The target is a STAS/SEC14 domain-containing protein from Archangium, with this sequence: MDVDKQHALIDLVLDGLIRQEEMRKLAEEFKSIIRKLSGRSIKVKADMRTLRASSPEVAEMLGEVQRYAVQHGVMRMAELVNSPLVALQLNRLERESGAAKIVRRFGDDQTALHWLLHGERASLSA

The starting design is a 79-residue minibinder: SLEEEEREKRQEEMDEELEVEIDELDAEYHQELRDFLQEEEENGELSEEEVEEQIEEINDRYLERFDRIFADVEAKYSQ

Computed backbone of the complex, before any changes:
Amino acid sequence: MDVDKQHALIDLVLDGLIRQEEMRKLAEEFKSIIRKLSGRSIKVKADMRTLRASSPEVAEMLGEVQRYAVQHGVMRMAELVNSPLVALQLNRLERESGAAKIVRRFGDDQTALHWLLHGERASLSA
Amino acid sequence: SLEEEEREKRQEEMDEELEVEIDELDAEYHQELRDFLQEEEENGELSEEEVEEQIEEINDRYLERFDRIFADVEAKYSQ
Repeated sequence: MDVDKQHALIDLVLDGLIRQEEMRKLAEEFKSIIRKLSGRSIKVKADMRTLRASSPEVAEMLGEVQRYAVQHGVMRMAELVNSPLVALQLNRLERESGAAKIVRRFGDDQTALHWLLHGERASLSA
Repeated sequence: SLEEEEREKRQEEMDEELEVEIDELDAEYHQELRDFLQEEEENGELSEEEVEEQIEEINDRYLERFDRIFADVEAKYSQ
């Protein structure tokens, strides 16, 4: 997990089949970073292109992390997703957590980063 | 210890089985969704609402199958 403090940007990668212990550690680190960025317009880039769909228990933990993000000032979340099954699972979680309103999906890092930093109005002015 | 090594080996075997089953299900879902949407584009007689309902039915079936994969594989390796 990487942090660009200048832009209040959190850059994380989720890979493979994630275990409960791994998800617990990720959640603790993510929440800690969110607290350090309190008061900022926080942006998240989540690279999930190599992620496999998660167990019900891990998915529930991810949904709690999404809810925490929404409640604590994350304004934009860009997701990079290849697996249709992962996308299906995420759609359900984001609907339940309230994150759907701040999430957008992208096929590559550069378009995701551009949207995170500039929003939709900036991209139209190009 | 040997006990820790055997536990790690069973966990790895379970992971490998899950990965295969998940990858197969993912490919199957992708293909079924593509086939449905292509058929509707070529020969569609369904309203937008009916298309949405069919997609939700497909989605529900695959989510249920996904949950069953985890339940079945975990039960196999927990005993």

The site on the target combines loop residues (Leu17, Arg19, Arg52 to Ser55, and Ser83) with helical ones (Pro56, Glu57, Pro84, Leu85, Leu88, Gln89 and Arg92). It offers nonpolar patches among positively charged arginines, and the binder meets it with two helices. All structures, and all judgments of whether a change helps or harms binding, are computed rather than measured.

## Step 1: N59D

The binder's Asn59, in helix 2, rests against the target's Leu88. N59D leaves an equally good binder, by prediction, and is not kept. Aspartate, similar in shape, preserves that contact, although the binder's Asp26 no longer packs against the target's Ser83.

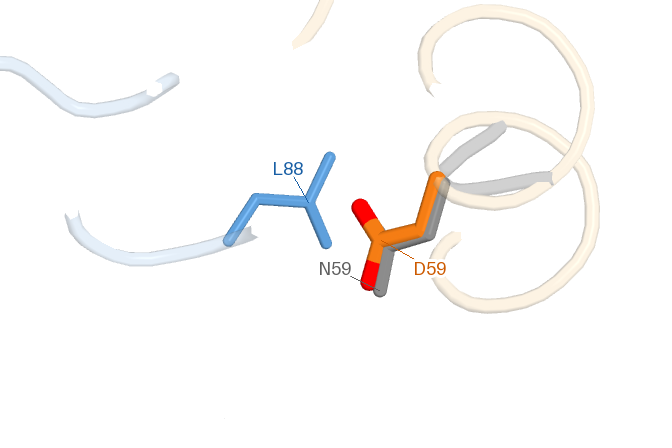
N59D beside the target's Leu88, with the old side chain gray, the new one orange and target residues blue. These views use one predicted model apiece and draw its polar contacts as dashes; the text goes by what most predictions agree on, which may be fewer bonds.

## Step 2: D23S+D26S

In helix 1, Asp23 forms a salt bridge with the target's Arg52, while Asp26 hydrogen-bonds to the target's Ser83 and the backbone of Leu85. When D23S+D26S is modeled, the complex is greatly destabilized. No reliable binding arrangement emerges. Serine is shorter and uncharged, so either set of polar contacts may be lost.

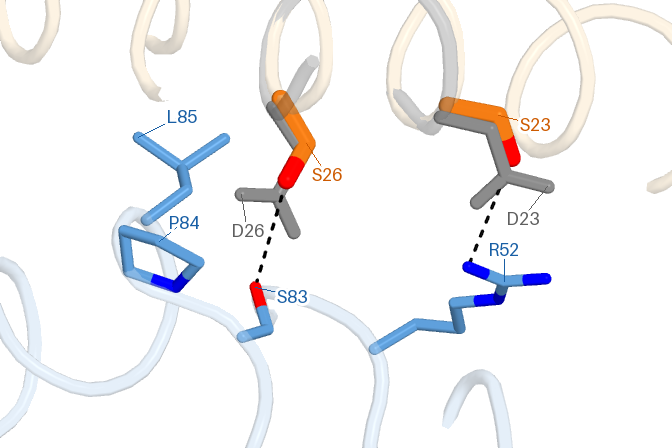
D23S+D26S with the target's Arg52, Ser83, Pro84 and Leu85.

## Step 3: D26E

This change lengthens the binder's Asp26, the partner of the target's Ser83 and Leu85, by one methylene. The variant is predicted to bind far more weakly than the running best, and cannot be placed with confidence. Since the charge is preserved, the hydrogen bonds probably depend on aspartate's exact reach.

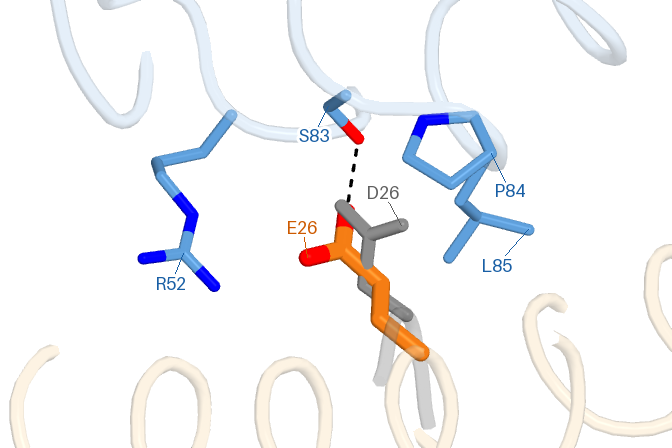
D26E with the target's Arg52, Ser83, Pro84 and Leu85.

## Step 4: E45L

The binder's Glu45 lies in a loop and has no lasting contact with the target. Predicted binding is essentially unaffected by E45L, which is not kept. Leucine makes no lasting contact either, so its nonpolar surface apparently has nothing to pack against.

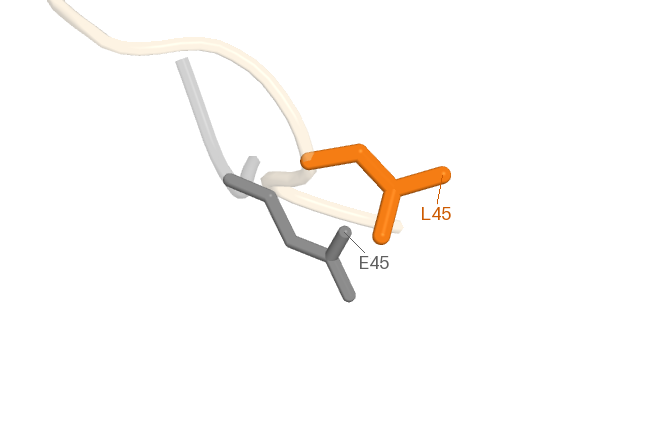
E45L, with no target residue near enough to be drawn.

## Step 5: E19I+D26N

The binder's Glu19 forms a salt bridge with the target's Arg52, and Asp26 bonds to its Ser83 and Leu85. With E19I+D26N, the binder is expected to bind more weakly than the running best. Its position on the target becomes uncertain. Isoleucine cannot form a salt bridge and asparagine replaces an acceptor oxygen with a donor group, so either could be responsible.

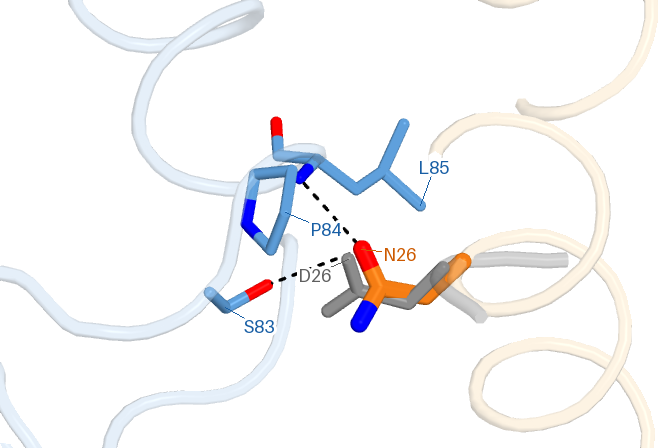
D26N with the target's Ser83, Pro84 and Leu85.

## Step 6: L25I+L63M+F70N

The binder's Leu25 touches the target's Leu85, Leu63 touches its Leu88 and Arg92, and Phe70 covers its Ser54 to Pro56. Predicted affinity falls with L25I+L63M+F70N. Ile25 retains Leu85, Met63 keeps Leu88 but trades Arg92 for Gln89, and Asn70 reaches only Pro56. The binder's Leu18 also loses the target's Leu17. Removing the broad aromatic ring is a plausible cause, though no change is isolated.

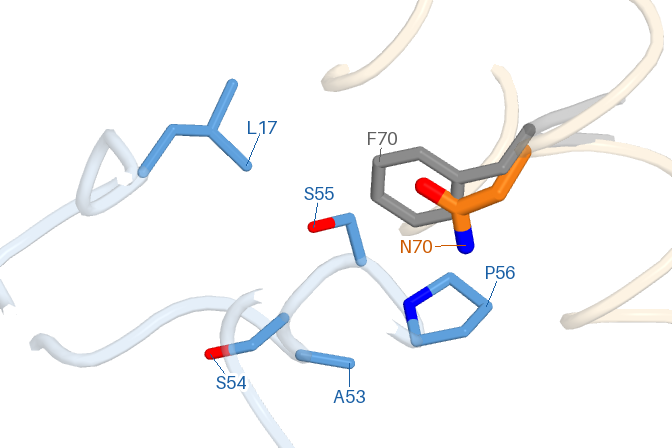
F70N with the target's Leu17 and Ala53 to Pro56.

## Step 7: V51A+F70Y

The binder's Val51, in helix 2, makes no sustained target contact, while Phe70 lies across the target's Ser54 to Pro56. V51A+F70Y gives a stronger predicted binder and becomes the running best. Ala51 stays clear of the target, and Tyr70 packs against Ser55 and Pro56. These contacts do not explain the gain. Alanine's preference for helices may contribute, but the two changes cannot be separated.

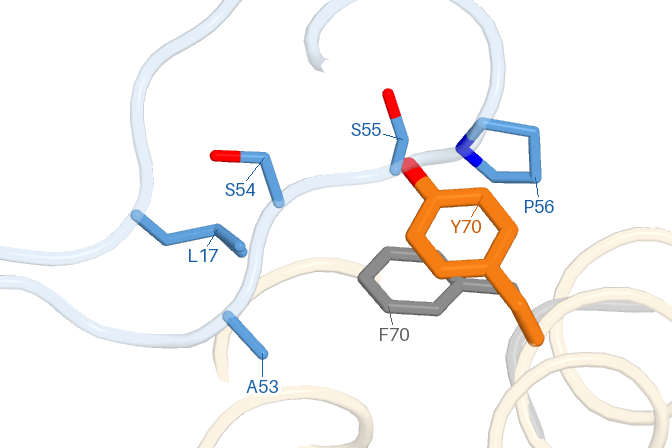
F70Y with the target's Leu17 and Ala53 to Pro56.

## Step 8: I22Y

The binder's Ile22 only grazes the target's Leu17, Arg52, Ala53 and Leu85. Modeling I22Y destabilizes the complex severely, leaving no dependable arrangement. Light contact need not mean spare room: with so many neighbors, a tyrosine ring probably does not fit.

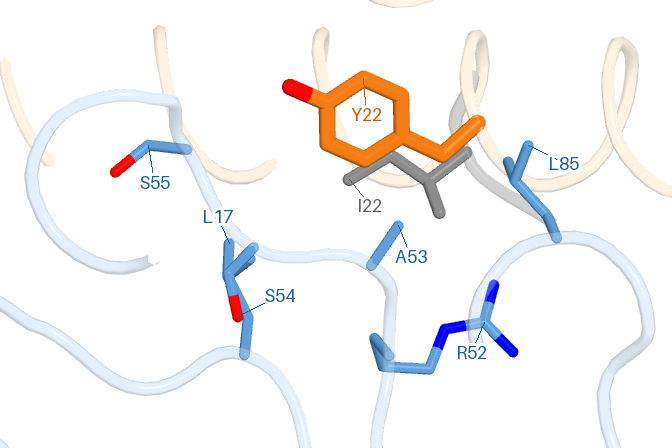
I22Y among the target's Leu17, Arg52 to Ser55, and Leu85.

## Step 9: L18N+Y29N+Y70W

The binder's Leu18 meets the target's Leu17, Tyr29 spans its Pro84, Leu85 and Leu88, and Tyr70 lies on its Ser55 and Pro56. Against the running best, the triple variant binds far more weakly in the prediction. It finds no convincing placement. The asparagines likely strip away nonpolar packing, and tryptophan may add crowding.

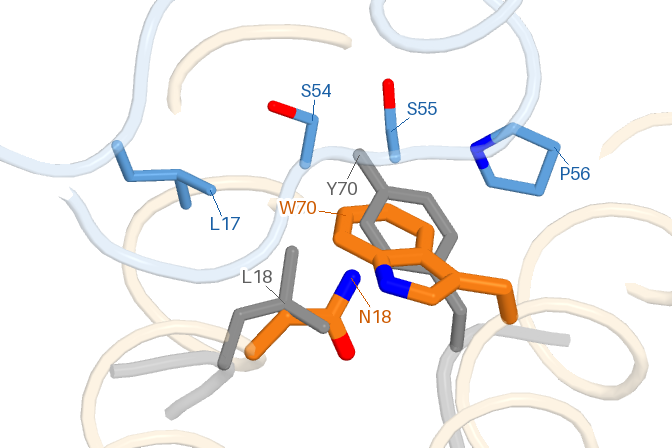
L18N and Y70W with the target's Leu17 and Ser54 to Pro56.

## Step 10: E19Y

In the running best, Glu19 touches the target's Leu17 as well as pairing with its Arg52. Computed binding is sharply diminished by E19Y, and the binder's placement is unresolved. Tyrosine adds bulk and removes the charge, which suggests that an aromatic ring cannot stand in for this salt bridge.

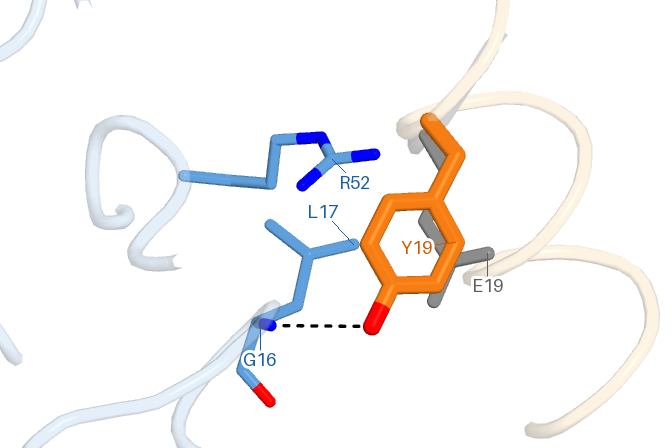
E19Y with the target's Gly16, Leu17 and Arg52.

## Step 11: L18N+D23R

The binder's Leu18 packs against the target's Leu17, and Asp23 pairs with its Arg52. This variant is expected to bind much more weakly than the running best. No trustworthy complex results. Arg23 would put a positive charge beside Arg52, and Asn18 a polar group against a leucine; both may contribute.

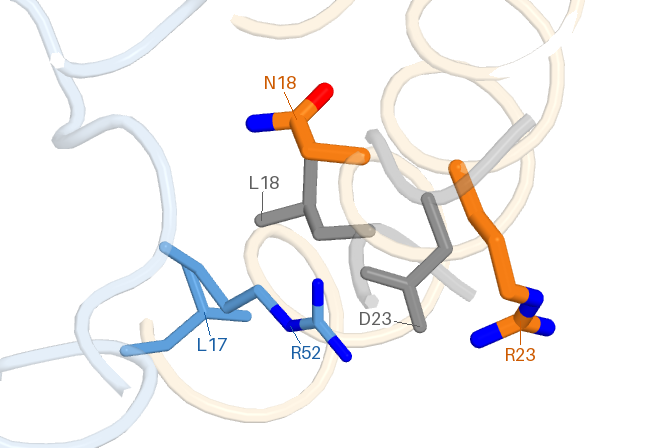
L18N+D23R with the target's Leu17 and Arg52.

## Step 12: I22V+L25G+Y29Q

The binder's Ile22 brushes the target, Leu25 contacts its Leu85, and Tyr29 covers its Pro84, Leu85 and Leu88. Predicted affinity drops steeply with I22V+L25G+Y29Q, and the binding arrangement is uncertain. All three changes reduce nonpolar surface, probably leaving Leu85 poorly covered, and glycine may also loosen helix 1.

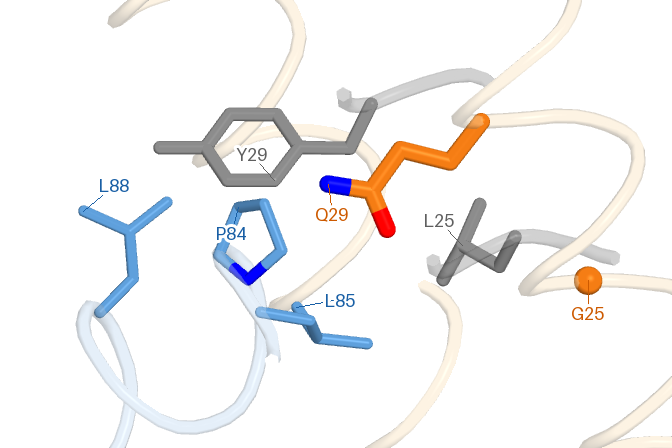
L25G and Y29Q with the target's Pro84, Leu85 and Leu88.

## Step 13: E12W+L63H

The binder's Glu12 has no persistent target contact, whereas Leu63 sits against the target's Leu88 and Arg92. E12W+L63H leaves a far weaker binder, as computed, with no well-defined position on the target. Polar, rigid histidine may suit Leu88 poorly, although an effect of the tryptophan cannot be excluded.

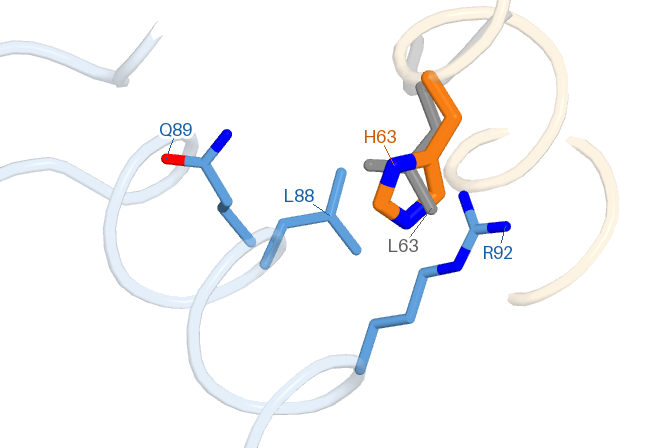
L63H with the target's Leu88, Gln89 and Arg92.

## Step 14: E19D+D26N

The binder's Glu19 reaches the target's Leu17 and Arg52, and Asp26 bonds to its Ser83 and Leu85. When E19D+D26N is modeled, the complex is strongly destabilized and cannot be reliably assembled. Asp19 keeps the charge but may fall short of Arg52, while Asn26 alters the hydrogen-bonding pattern. As in step 5, their effects are confounded.

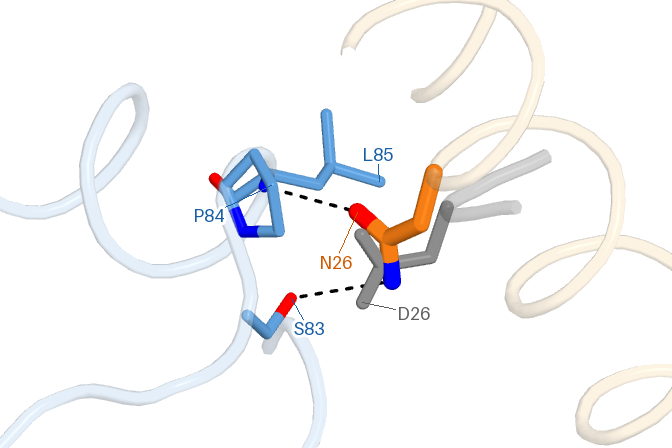
D26N with the target's Ser83, Pro84 and Leu85.

## Step 15: D67V

The binder's Asp67, in helix 2, makes only glancing contact with the target's Pro56. The D67V variant is predicted to bind far more tightly and becomes the running best. Valine still just grazes Pro56, but the binder's Glu56 gains salt bridges to the target's Arg92 and Arg95. Local contacts alone do not explain the gain. Removing a charge beside nonpolar surface may lower the cost of shedding water and let helix 2 settle better.

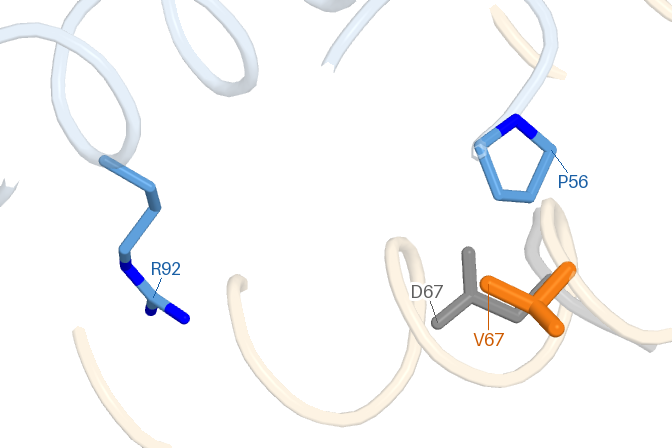
D67V with the target's Pro56 and Arg92.

## Step 16: D15Y+Y62I+Y70F

The binder's Asp15 touches the target's Leu17 and pairs with its Arg19, Tyr62 has no stable contact, and Tyr70 now covers the target's Ser54 to Pro56. Predicted binding is enhanced by D15Y+Y62I+Y70F, which is kept. Tyr15 packs against Leu17 and Arg19, Ile62 reaches Leu88, and Phe70 adds Leu17 to its contacts. The binder's Glu12 takes over the salt bridge to Arg19, and Ile22 now packs against Leu17. Wider nonpolar coverage probably helps, though no single change can be credited.

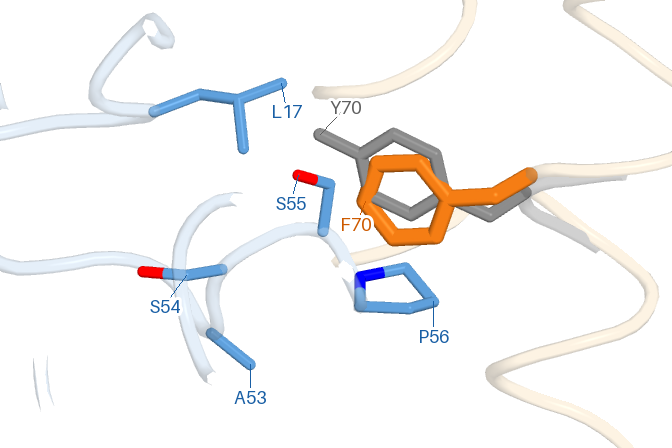
Y70F with the target's Leu17 and Ala53 to Pro56.

## The final design and the target's preferences

The best design overall is that of step 16: SLEEEEREKRQEEMYEELEVEIDELDAEYHQELRDFLQEEEENGELSEEEAEEQIEEINDRILERFVRIFADVEAKYSQ

It carries D15Y+V51A+Y62I+D67V, with position 70 restored to phenylalanine. Its interface is modeled with confidence, and its predicted binding is far stronger than that of the starting design.

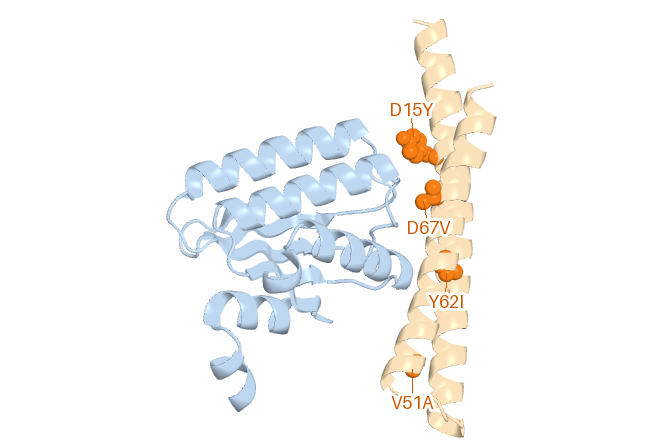
The final complex, with the target pale blue, the binder pale orange and side chains that differ from the start as orange spheres.

The predictions favor a nonpolar binder face with precisely placed acids. Asp26 suits the target's Ser83 and the Leu85 backbone, where even glutamate is a poor substitute. Glu19 and Asp23 pair with the target's Arg52, Glu12 with its Arg19, and Glu56 and Asp60 with its Arg92, although of these five only Glu19 was changed alone.

The favored packing puts the binder's Tyr15, Leu18 and Ile22 against the target's Leu17, and Leu25, Tyr29, Ile62, Leu63 and Phe66 over its Leu85 and Leu88. Near the target's Pro56, it calls for valine rather than aspartate at binder position 67, and phenylalanine or tyrosine at 70.

The predictions argue against tyrosine at binder positions 19 and 22, and against replacing Asp26. On the less direct evidence of combined changes, they also discourage a positive charge facing the target's Arg52, and polar or very small residues at binder positions 18, 25, 29, 63 and 70.